The target is an aspartyl-phosphate phosphatase Spo0E family protein from Bacillaceae.

Target sequence, possibly one domain of the protein: MTTGTSLEIQIEQLRKKMYHAYENNESYDHIIKISQKLDDLLNKLDNLKKTHKLNEKSGGRLYR

Starting minibinder, 82 residues: SNMTKRDAKKAKKSMRKRAKKIGDPKAIMFLRTIDKLINLLLGLPPDDGDGDDDADADAEAPDDLVMFVNIAMAFLNHFAAQ

Structure prediction before any mutation:
């Protein structure tokens, strides 16, 4: 089962958390921890994108 | 206030150079993550020559992208002050 759309949602949520942490002057360590979680998700998304290039994103379908 | 996509890519490259000069592994890893985020937000392929000949480079960058550029600059200044 493909989870590319789920990963993109999770990445967006973590981006928002990083932005809010920055705006609220949260600890530097907290923002780094968020960035580490983002890196993990971004790597997973990149792997899925490599696979989906071959599959033409069956979940996304070229809008036939 | 109206950063273009070209400006964001330029800032990204500049910030990556600064992280390497500082030499702190956390700064380098953090900027690597920001680089991936910026590529995603611009619709660019990750680490694929970025396509400097992007015809849409003068378009306004999304507000989310501008925020991440600002975050990355703030973190670089923090690492530089260490």
């Amino acid at each position: 089962m493909t989870t590319g759309t789920s990963l993109e949602i999770q990445i967006e949520q973590l981006r928002k958390k990083m932005y809010h942490a920055y705006e609220n002057n949260e600890s530097y360590d907290h923002i780094i921890k968020i960035s580490q979680k983002l890196d993990d998700l971004l790597n997973k998304l990149d792997n899925l994108k490599k696979t989906h290039k071959l599959n033409e994103k069956s979940g996304g379908r070229l809008y036939r | 206030s109206n950063m273009t996509k070209r400006d964001a890519k330029k800032a990204k490259k500049s910030m990556r150079k600064r992280a390497k000069k500082i030499g702190d592994p956390k700064a380098i890893m953090f900027l690597r993550t920001i680089d991936k985020l910026i590529n995603l937000l611009l619709g660019l392929p990750p680490d694929d020559g970025d396509g400097d000949d992007d015809a849409d480079a003068d378009a306004e960058a999304p507000d989310d992208l501008v925020m991440f550029v600002n975050i990355a600059m703030a973190f670089l200044n923090h690492f530089a002050a260490q």

All structures and binding outcomes described here are computed, and none has been measured.

## Step 1: L37R + I71F

In the starting binder, Leu37 on helix 2 lies against target Arg15, Leu38 and Leu42, while Ile71 on helix 3 meets target Met18 and Tyr22. Against this parent sequence, L37R + I71F is predicted to bind far more weakly. No reliable bound arrangement emerges, so new contacts cannot be assigned. A positive charge beside target Arg15 is a plausible cause, although the bulkier Phe71 may contribute.

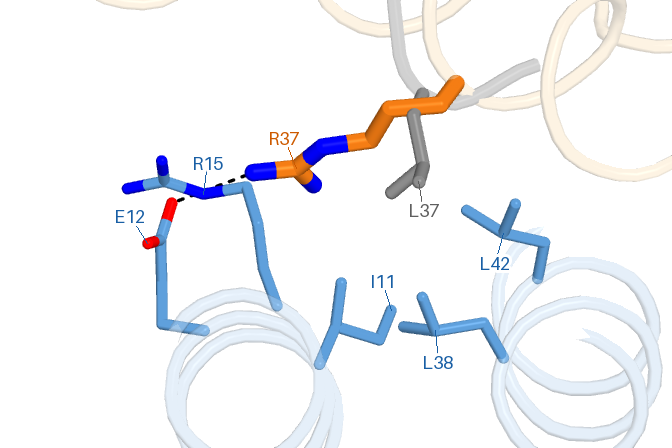
L37R, with the old side chain in gray, the new one in orange, and target Ile11, Glu12, Arg15, Leu38 and Leu42 in blue. Only one of the repeated predictions is pictured each time, with dashes for its possible hydrogen bonds; some don't hold up in repeat predictions, and the text doesn't count them.

## Step 2: N70Y + F75L

On binder helix 3, Asn70 grazes target Tyr22, and Phe75 rests against target Tyr28, Ile31 and Ile32. The predicted binding call for N70Y + F75L is essentially no change, and the parent sequence is kept. Tyr70 stays peripheral, while Leu75 retains target Tyr28 and Ile32 but loses Ile31. This hydrophobic patch apparently does not require an aromatic partner.

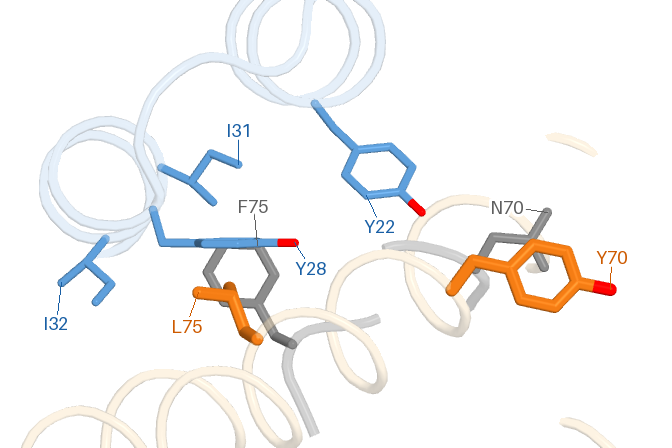
F75L and N70Y beside target Tyr22, Tyr28, Ile31 and Ile32.

## Step 3: F30L + N70R + F79I

Binder Phe30, on helix 2, contacts target Ser35; on helix 3, Asn70 skims target Tyr22 and Phe79 has no consistent partner. F30L + N70R + F79I is notable for leaving predicted binding about where it was, and is not retained. Leu30 meets target Ile32, while Arg70 and Ile79 add no firm contact. Binder Lys26 gains a salt bridge to target Asp29, perhaps offsetting packing lost at target Asp39 and Ile31.

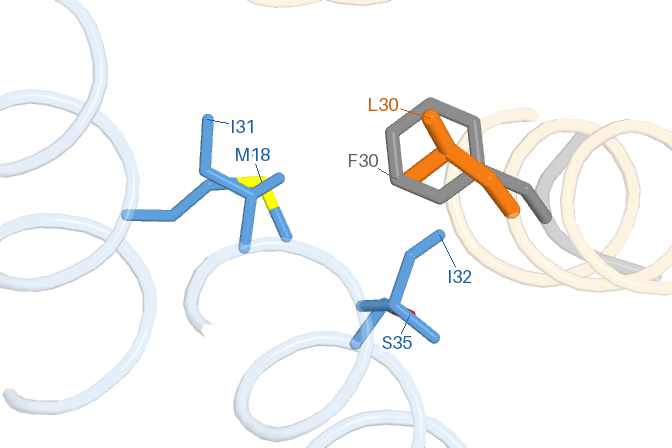
F30L near target Met18, Ile31, Ile32 and Ser35.

## Step 4: F30Q + A74I

Binder Phe30 sits against target Ser35, and Ala74, on helix 3, against target Tyr22. With F30Q + A74I, modelled binding drops sharply, and the pair is set aside. The binder can no longer be placed on the target with confidence. Glutamine may remove useful nonpolar surface, or isoleucine may crowd the tyrosine ring; the two effects cannot be separated.

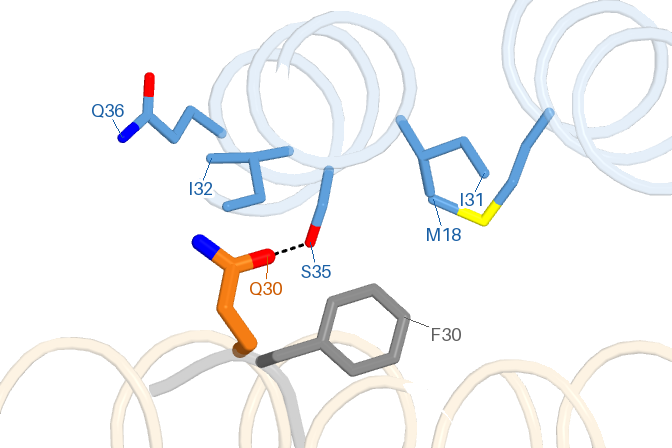
F30Q with target Met18, Ile31, Ile32, Ser35 and Gln36.

## Step 5: L40Y + L41M + I71Q

On binder helix 2, Leu40 brushes target Ile11, Leu42, Leu45 and Lys49, and Leu41 contacts target Arg15. Binder Ile71 meets target Met18 and Tyr22. The predicted affinity of the L40Y + L41M + I71Q variant is roughly maintained, so the parent sequence stands.

Tyr40 spreads over target Glu8, Ile11, Leu42 and Leu45. Met41 and Gln71 keep the old partners, Gln71 adds a hydrogen bond to the backbone of target Met18, and binder Lys26 pairs with target Asp29. The cost of removing water from polar groups may cancel these additions.

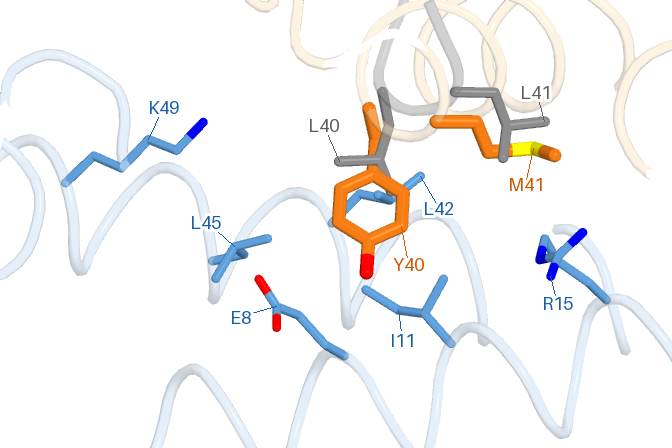
L40Y and L41M among target Glu8, Ile11, Arg15, Leu42, Leu45 and Lys49.

## Step 6: P46V + I71R

Pro46, in a binder loop, makes only glancing contact with target Asp46, while Ile71 lies on target Met18 and Tyr22. Relative to the parent sequence, P46V + I71R is predicted to bind more weakly and is dropped. Val46 settles against target Asp46. Arg71 keeps target Tyr22 and forms a salt bridge with Glu23, but leaves Met18; binder Leu37 also loses target Arg15. Despite some new contacts elsewhere, a charge may be costly at the largely nonpolar site around position 71.

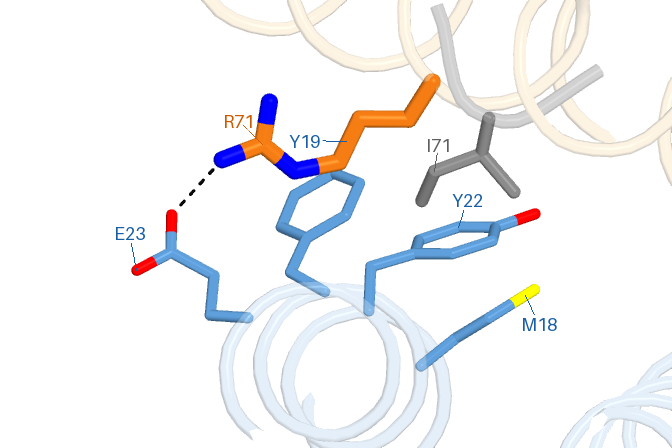
I71R beside target Met18, Tyr19, Tyr22 and Glu23.

## Step 7: F68L

Binder Phe68, on helix 3, presses against target Arg15 and Met18. The computed binding call for F68L is a large gain, and this variant becomes the parent sequence.

Leu68 contacts target Tyr19 instead. Binder Asp64 also engages that tyrosine, through packing and a backbone hydrogen bond, and binder Met67 reaches target Tyr22, although Leu37 loses target Arg15. Since the substitution is made alone, the effect belongs to it. The smaller side chain probably lets helix 3 seat better against the two tyrosines.

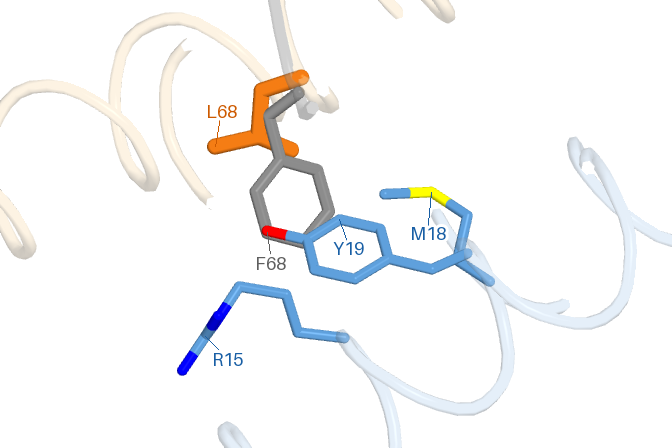
F68L with target Arg15, Met18 and Tyr19.

## Step 8: F75R

Binder Phe75 covers target Tyr28, Ile31 and Ile32. F75R merits attention because it is predicted to impair binding, and it is not carried forward. Arg75 still reaches target Tyr28 and Ile31 but gives up Ile32, which binder Phe30 picks up. Leucine appears tolerated here, so the likely problem is a charge on a hydrophobic patch rather than loss of the ring.

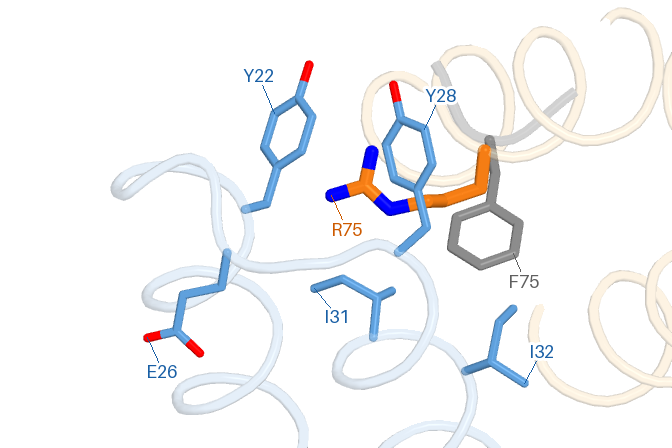
F75R near target Tyr22, Glu26, Tyr28, Ile31 and Ile32.

## Step 9: I71M

In the current parent sequence, binder Ile71 touches target Tyr19 and Tyr22. When I71M is tried, modelled binding holds about steady, and isoleucine stays. Met71 keeps target Tyr22 and trades Tyr19 for Met18, while binder Asp64 adds packing against target Arg15. One medium-sized nonpolar side chain seems to serve as well as the other.

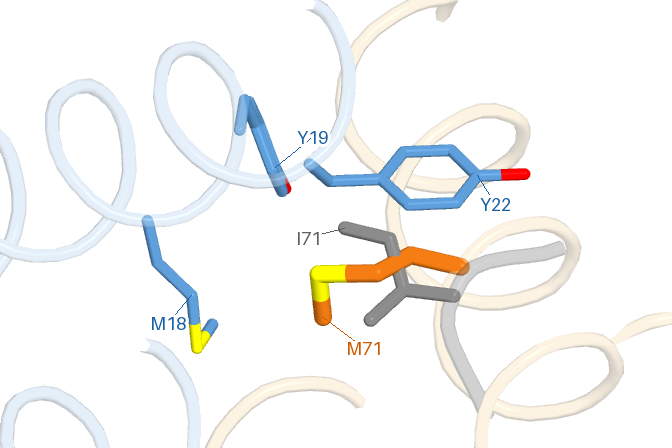
I71M alongside target Met18, Tyr19 and Tyr22.

## Step 10: A8V + F75V

Binder Ala8, on helix 1, has no persistent target contact, whereas Phe75 spans target Tyr28, Ile31 and Ile32. The predicted affinity of the A8V + F75V variant increases, and both substitutions enter the parent sequence.

Val8 remains off the interface. Val75 keeps only target Tyr28, which binder Ala74 now also touches, and packing is lost between binder Phe30 and target Ile31 and between binder Asp64 and target Tyr19. These contacts do not readily explain the gain. A compact residue at 75 may allow a closer approach, but an indirect effect of Val8 is possible.

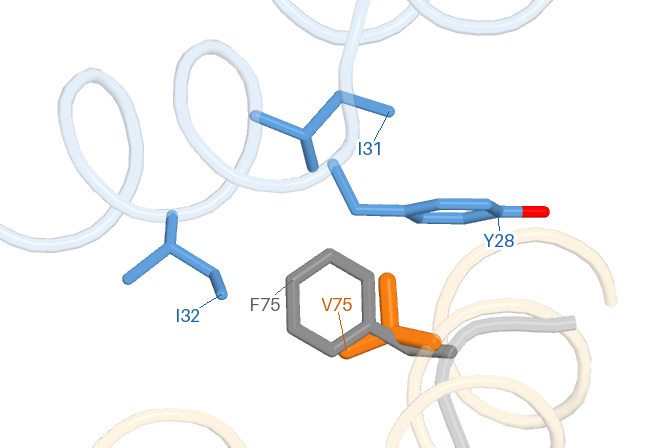
F75V facing target Tyr28, Ile31 and Ile32.

## Step 11: L65V

Binder Leu65, on helix 3, makes no lasting contact with the target. Compared with the parent sequence, L65V is about equivalent in predicted binding and is not adopted. Val65 likewise has no target partner, which fits the neutral result, although neighbouring Asp64 regains its packing against target Tyr19.

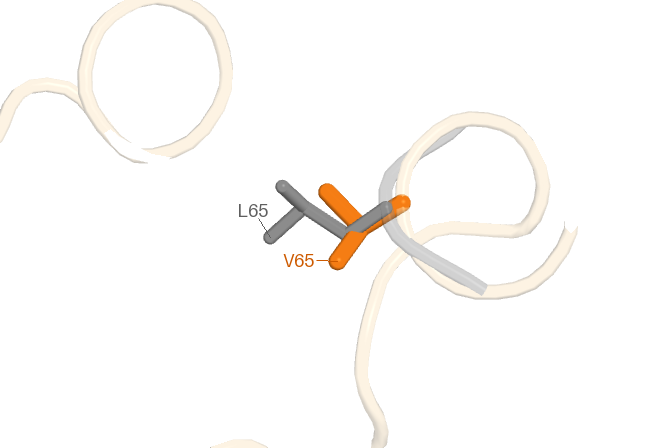
L65V, with no target residue close enough to be drawn.

## Step 12: M29Q + A74V

Binder Met29, on helix 2, only just reaches target Asp39, and Ala74 contacts target Tyr22 and Tyr28. The predicted binding call for M29Q + A74V is no appreciable change, so neither is kept. Gln29 forms a hydrogen bond to target Asp39, and Val74 retains both tyrosines. A hydrogen bond at the rim probably gains little over those made with water.

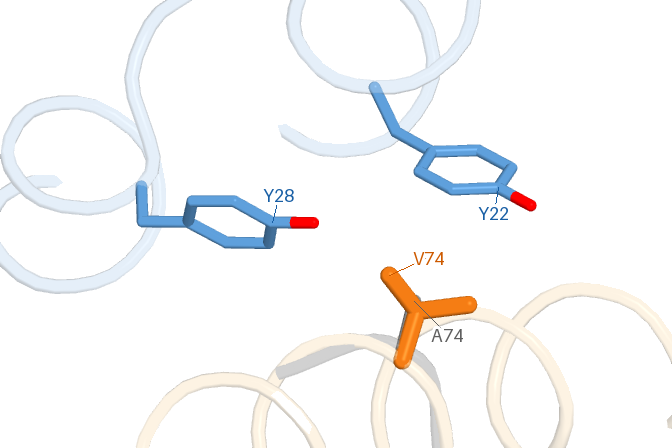
A74V next to target Tyr22 and Tyr28.

## Step 13: L68M + N70Y + I71F

On binder helix 3, Leu68 contacts target Tyr19, Asn70 grazes target Tyr22, and Ile71 touches both. L68M + N70Y + I71F is informative because it weakens predicted binding; the parent sequence is retained.

Met68 adds target Arg15, Phe71 adds target Met18 and Ile31, and Tyr70 has no stable partner. However, binder Met67 loses target Tyr22 and Glu23, and binder Thr33 loses its hydrogen bond to target Asp39. Longer or bulkier side chains may displace the helices, though no single substitution can be blamed.

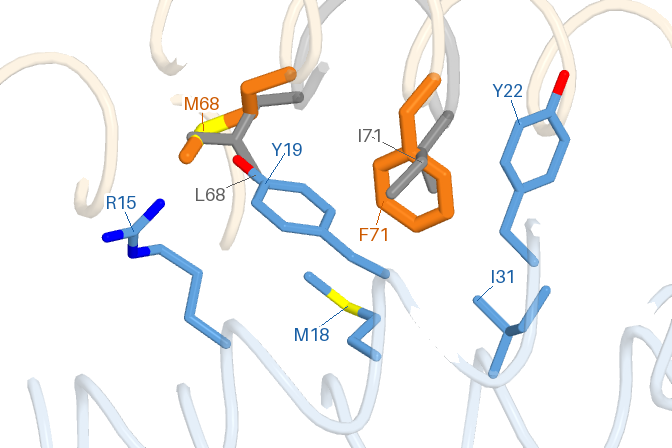
I71F and L68M with target Arg15, Met18, Tyr19, Tyr22 and Ile31.

## Step 14: L37K + M67I

Binder Leu37 rests on target Leu38 and Leu42, while Met67 extends across target Tyr19, Tyr22 and Glu23. With L37K + M67I, modelled binding falls steeply, and the variant is discarded.

Lys37 turns toward target Ile11 and Arg15, bringing two positive charges together, and Ile67 keeps only target Tyr19. Binder Lys36, Leu40 and Leu41 lose their packing against target Leu42, Leu45 and Arg15, respectively. Repulsion that loosens helix 2 would also fit the arginine variant in step 1, but neither charged residue is tested alone.

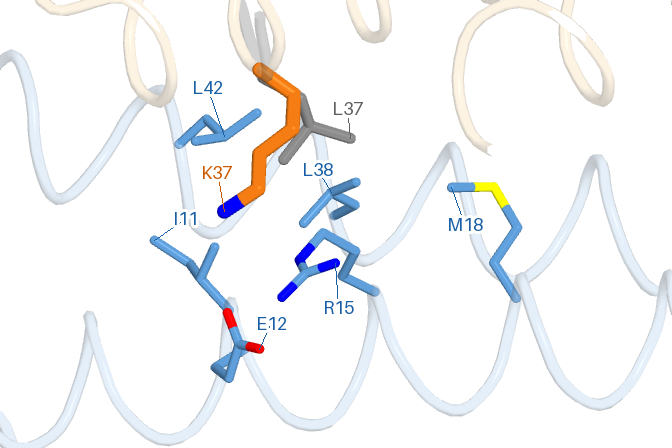
L37K among target Ile11, Glu12, Arg15, Met18, Leu38 and Leu42.

## Step 15: D35I

Binder Asp35 lies on helix 2 without a regular target partner. The computed affinity of the D35I variant is roughly maintained, and the parent sequence is unchanged. Ile35 also stays clear of the target. Adjacent binder Ile34 now meets target Met18, and Asp64 lies against target Tyr19, apparently with little net effect.

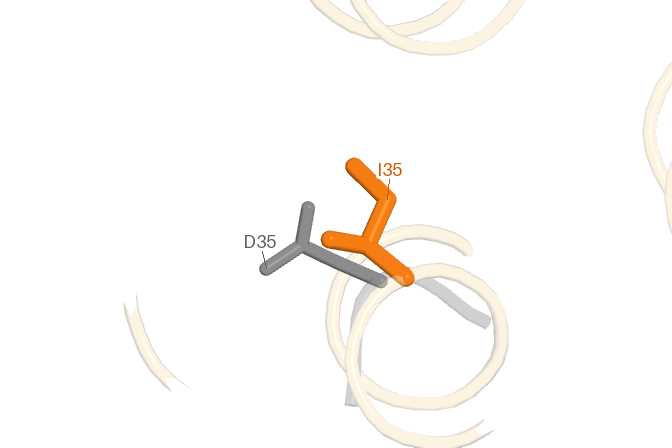
D35I, with no target residue within drawing range.

## Step 16: L37A + H78N

Binder Leu37 contacts target Leu38 and Leu42, and His78, on helix 3, contacts target Tyr28. Versus the parent sequence, L37A + H78N is predicted to bind about equally and is not retained. Ala37 scarcely reaches target Leu42, Asn78 keeps target Tyr28, and binder Leu68 gains target Arg15. This suggests that the lysine and arginine variants at position 37 suffer more from what they introduce than from losing leucine.

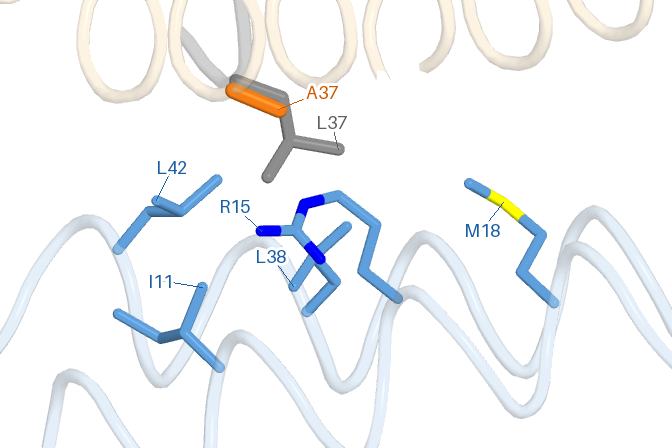
L37A near target Ile11, Arg15, Met18, Leu38 and Leu42.

## Step 17: L31I + D35I + L65V

Binder Leu31 and Asp35, on helix 2, and Leu65, on helix 3, all lack sustained target contacts. The predicted binding call for L31I + D35I + L65V is a gain, and all three join the parent sequence.

None of the new side chains engages the target, but binder Phe30 gains target Ile31 and Ile32, and binder Ile34 gains target Met18. The effect is probably an indirect adjustment of helix 2. D35I and L65V are each neutral alone, so either L31I or the combination may be responsible.

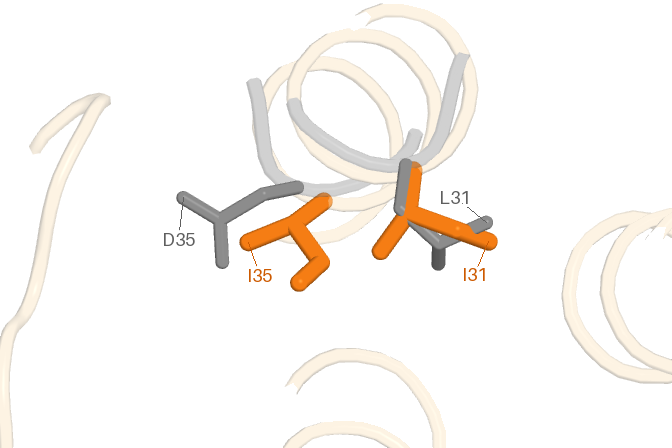
L31I and D35I, with no target residue near enough to show.

## Step 18: M67G

Binder Met67 lies across target Tyr19, Tyr22 and Glu23. M67G is of interest because it hardly moves predicted binding; methionine is kept. Gly67 makes only faint contact with target Tyr19, while binder Leu68 gains target Arg15. The contacts do not explain why removing the whole side chain costs so little.

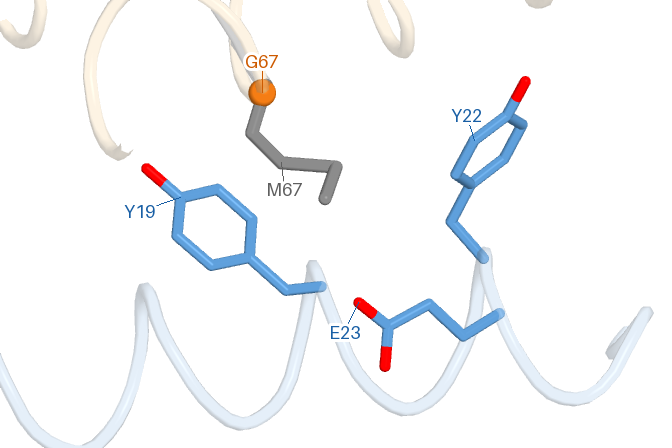
M67G beside target Tyr19, Tyr22 and Glu23.

## Final design and target preferences

The best design overall is the step 17 variant, which carries A8V + L31I + D35I + L65V + F68L + F75V. Its interface is modelled with confidence, and its predicted binding is far better than that of the start.

Final sequence: SNMTKRDVKKAKKSMRKRAKKIGDPKAIMFIRTIIKLINLLLGLPPDDGDGDDDADADAEAPDDVVMLVNIAMAVLNHFAAQ

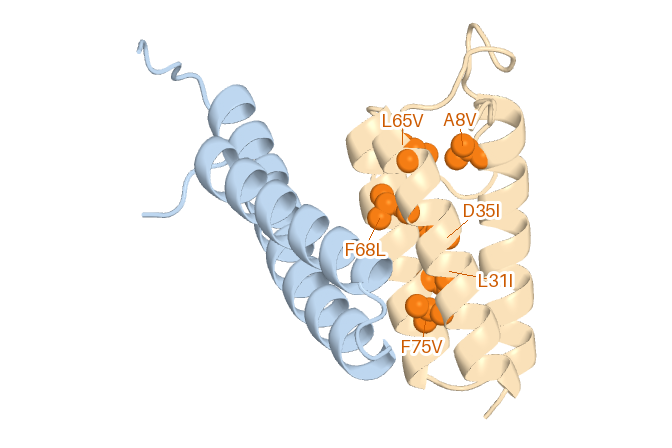
The final complex, with the target in pale blue, the binder in pale orange, and side chains that differ from the start as orange spheres.

The predictions favor a mostly nonpolar face formed by binder helices 2 and 3. On helix 2, Phe30 covers target Ile31, Ile32 and Ser35, and Ile34 meets target Met18. Binder Leu37, Leu40 and Leu41 together line target Arg15, Leu38, Leu42 and Leu45. Polar contacts link binder Thr33 to target Asp39, Lys36 to target Asp39 and Asn43, and, on helix 3, Asp64 to target Arg15 and Tyr19. These three binder residues are never substituted, so their importance is untested.

Along target Tyr19, Tyr22 and Tyr28, the predictions favor modest hydrophobic side chains on helix 3. Leucine at 68 has the clearest support, with isoleucine or methionine at 71, alanine or valine at 74, and valine at 75, whose gain comes jointly with A8V. Binder Phe79 extends this face to target Ile32, while positions 67 and 78 appear permissive.

The predictions disfavor positive charge at binder position 75 and, on evidence from combined substitutions, at 37 and 71. Phe71 and the pairing of Gln30 with Ile74 also appear only in variants with weaker predicted binding. Added contacts alone are a poor guide: overall fit seems to matter more, and positions outside the interface can influence it.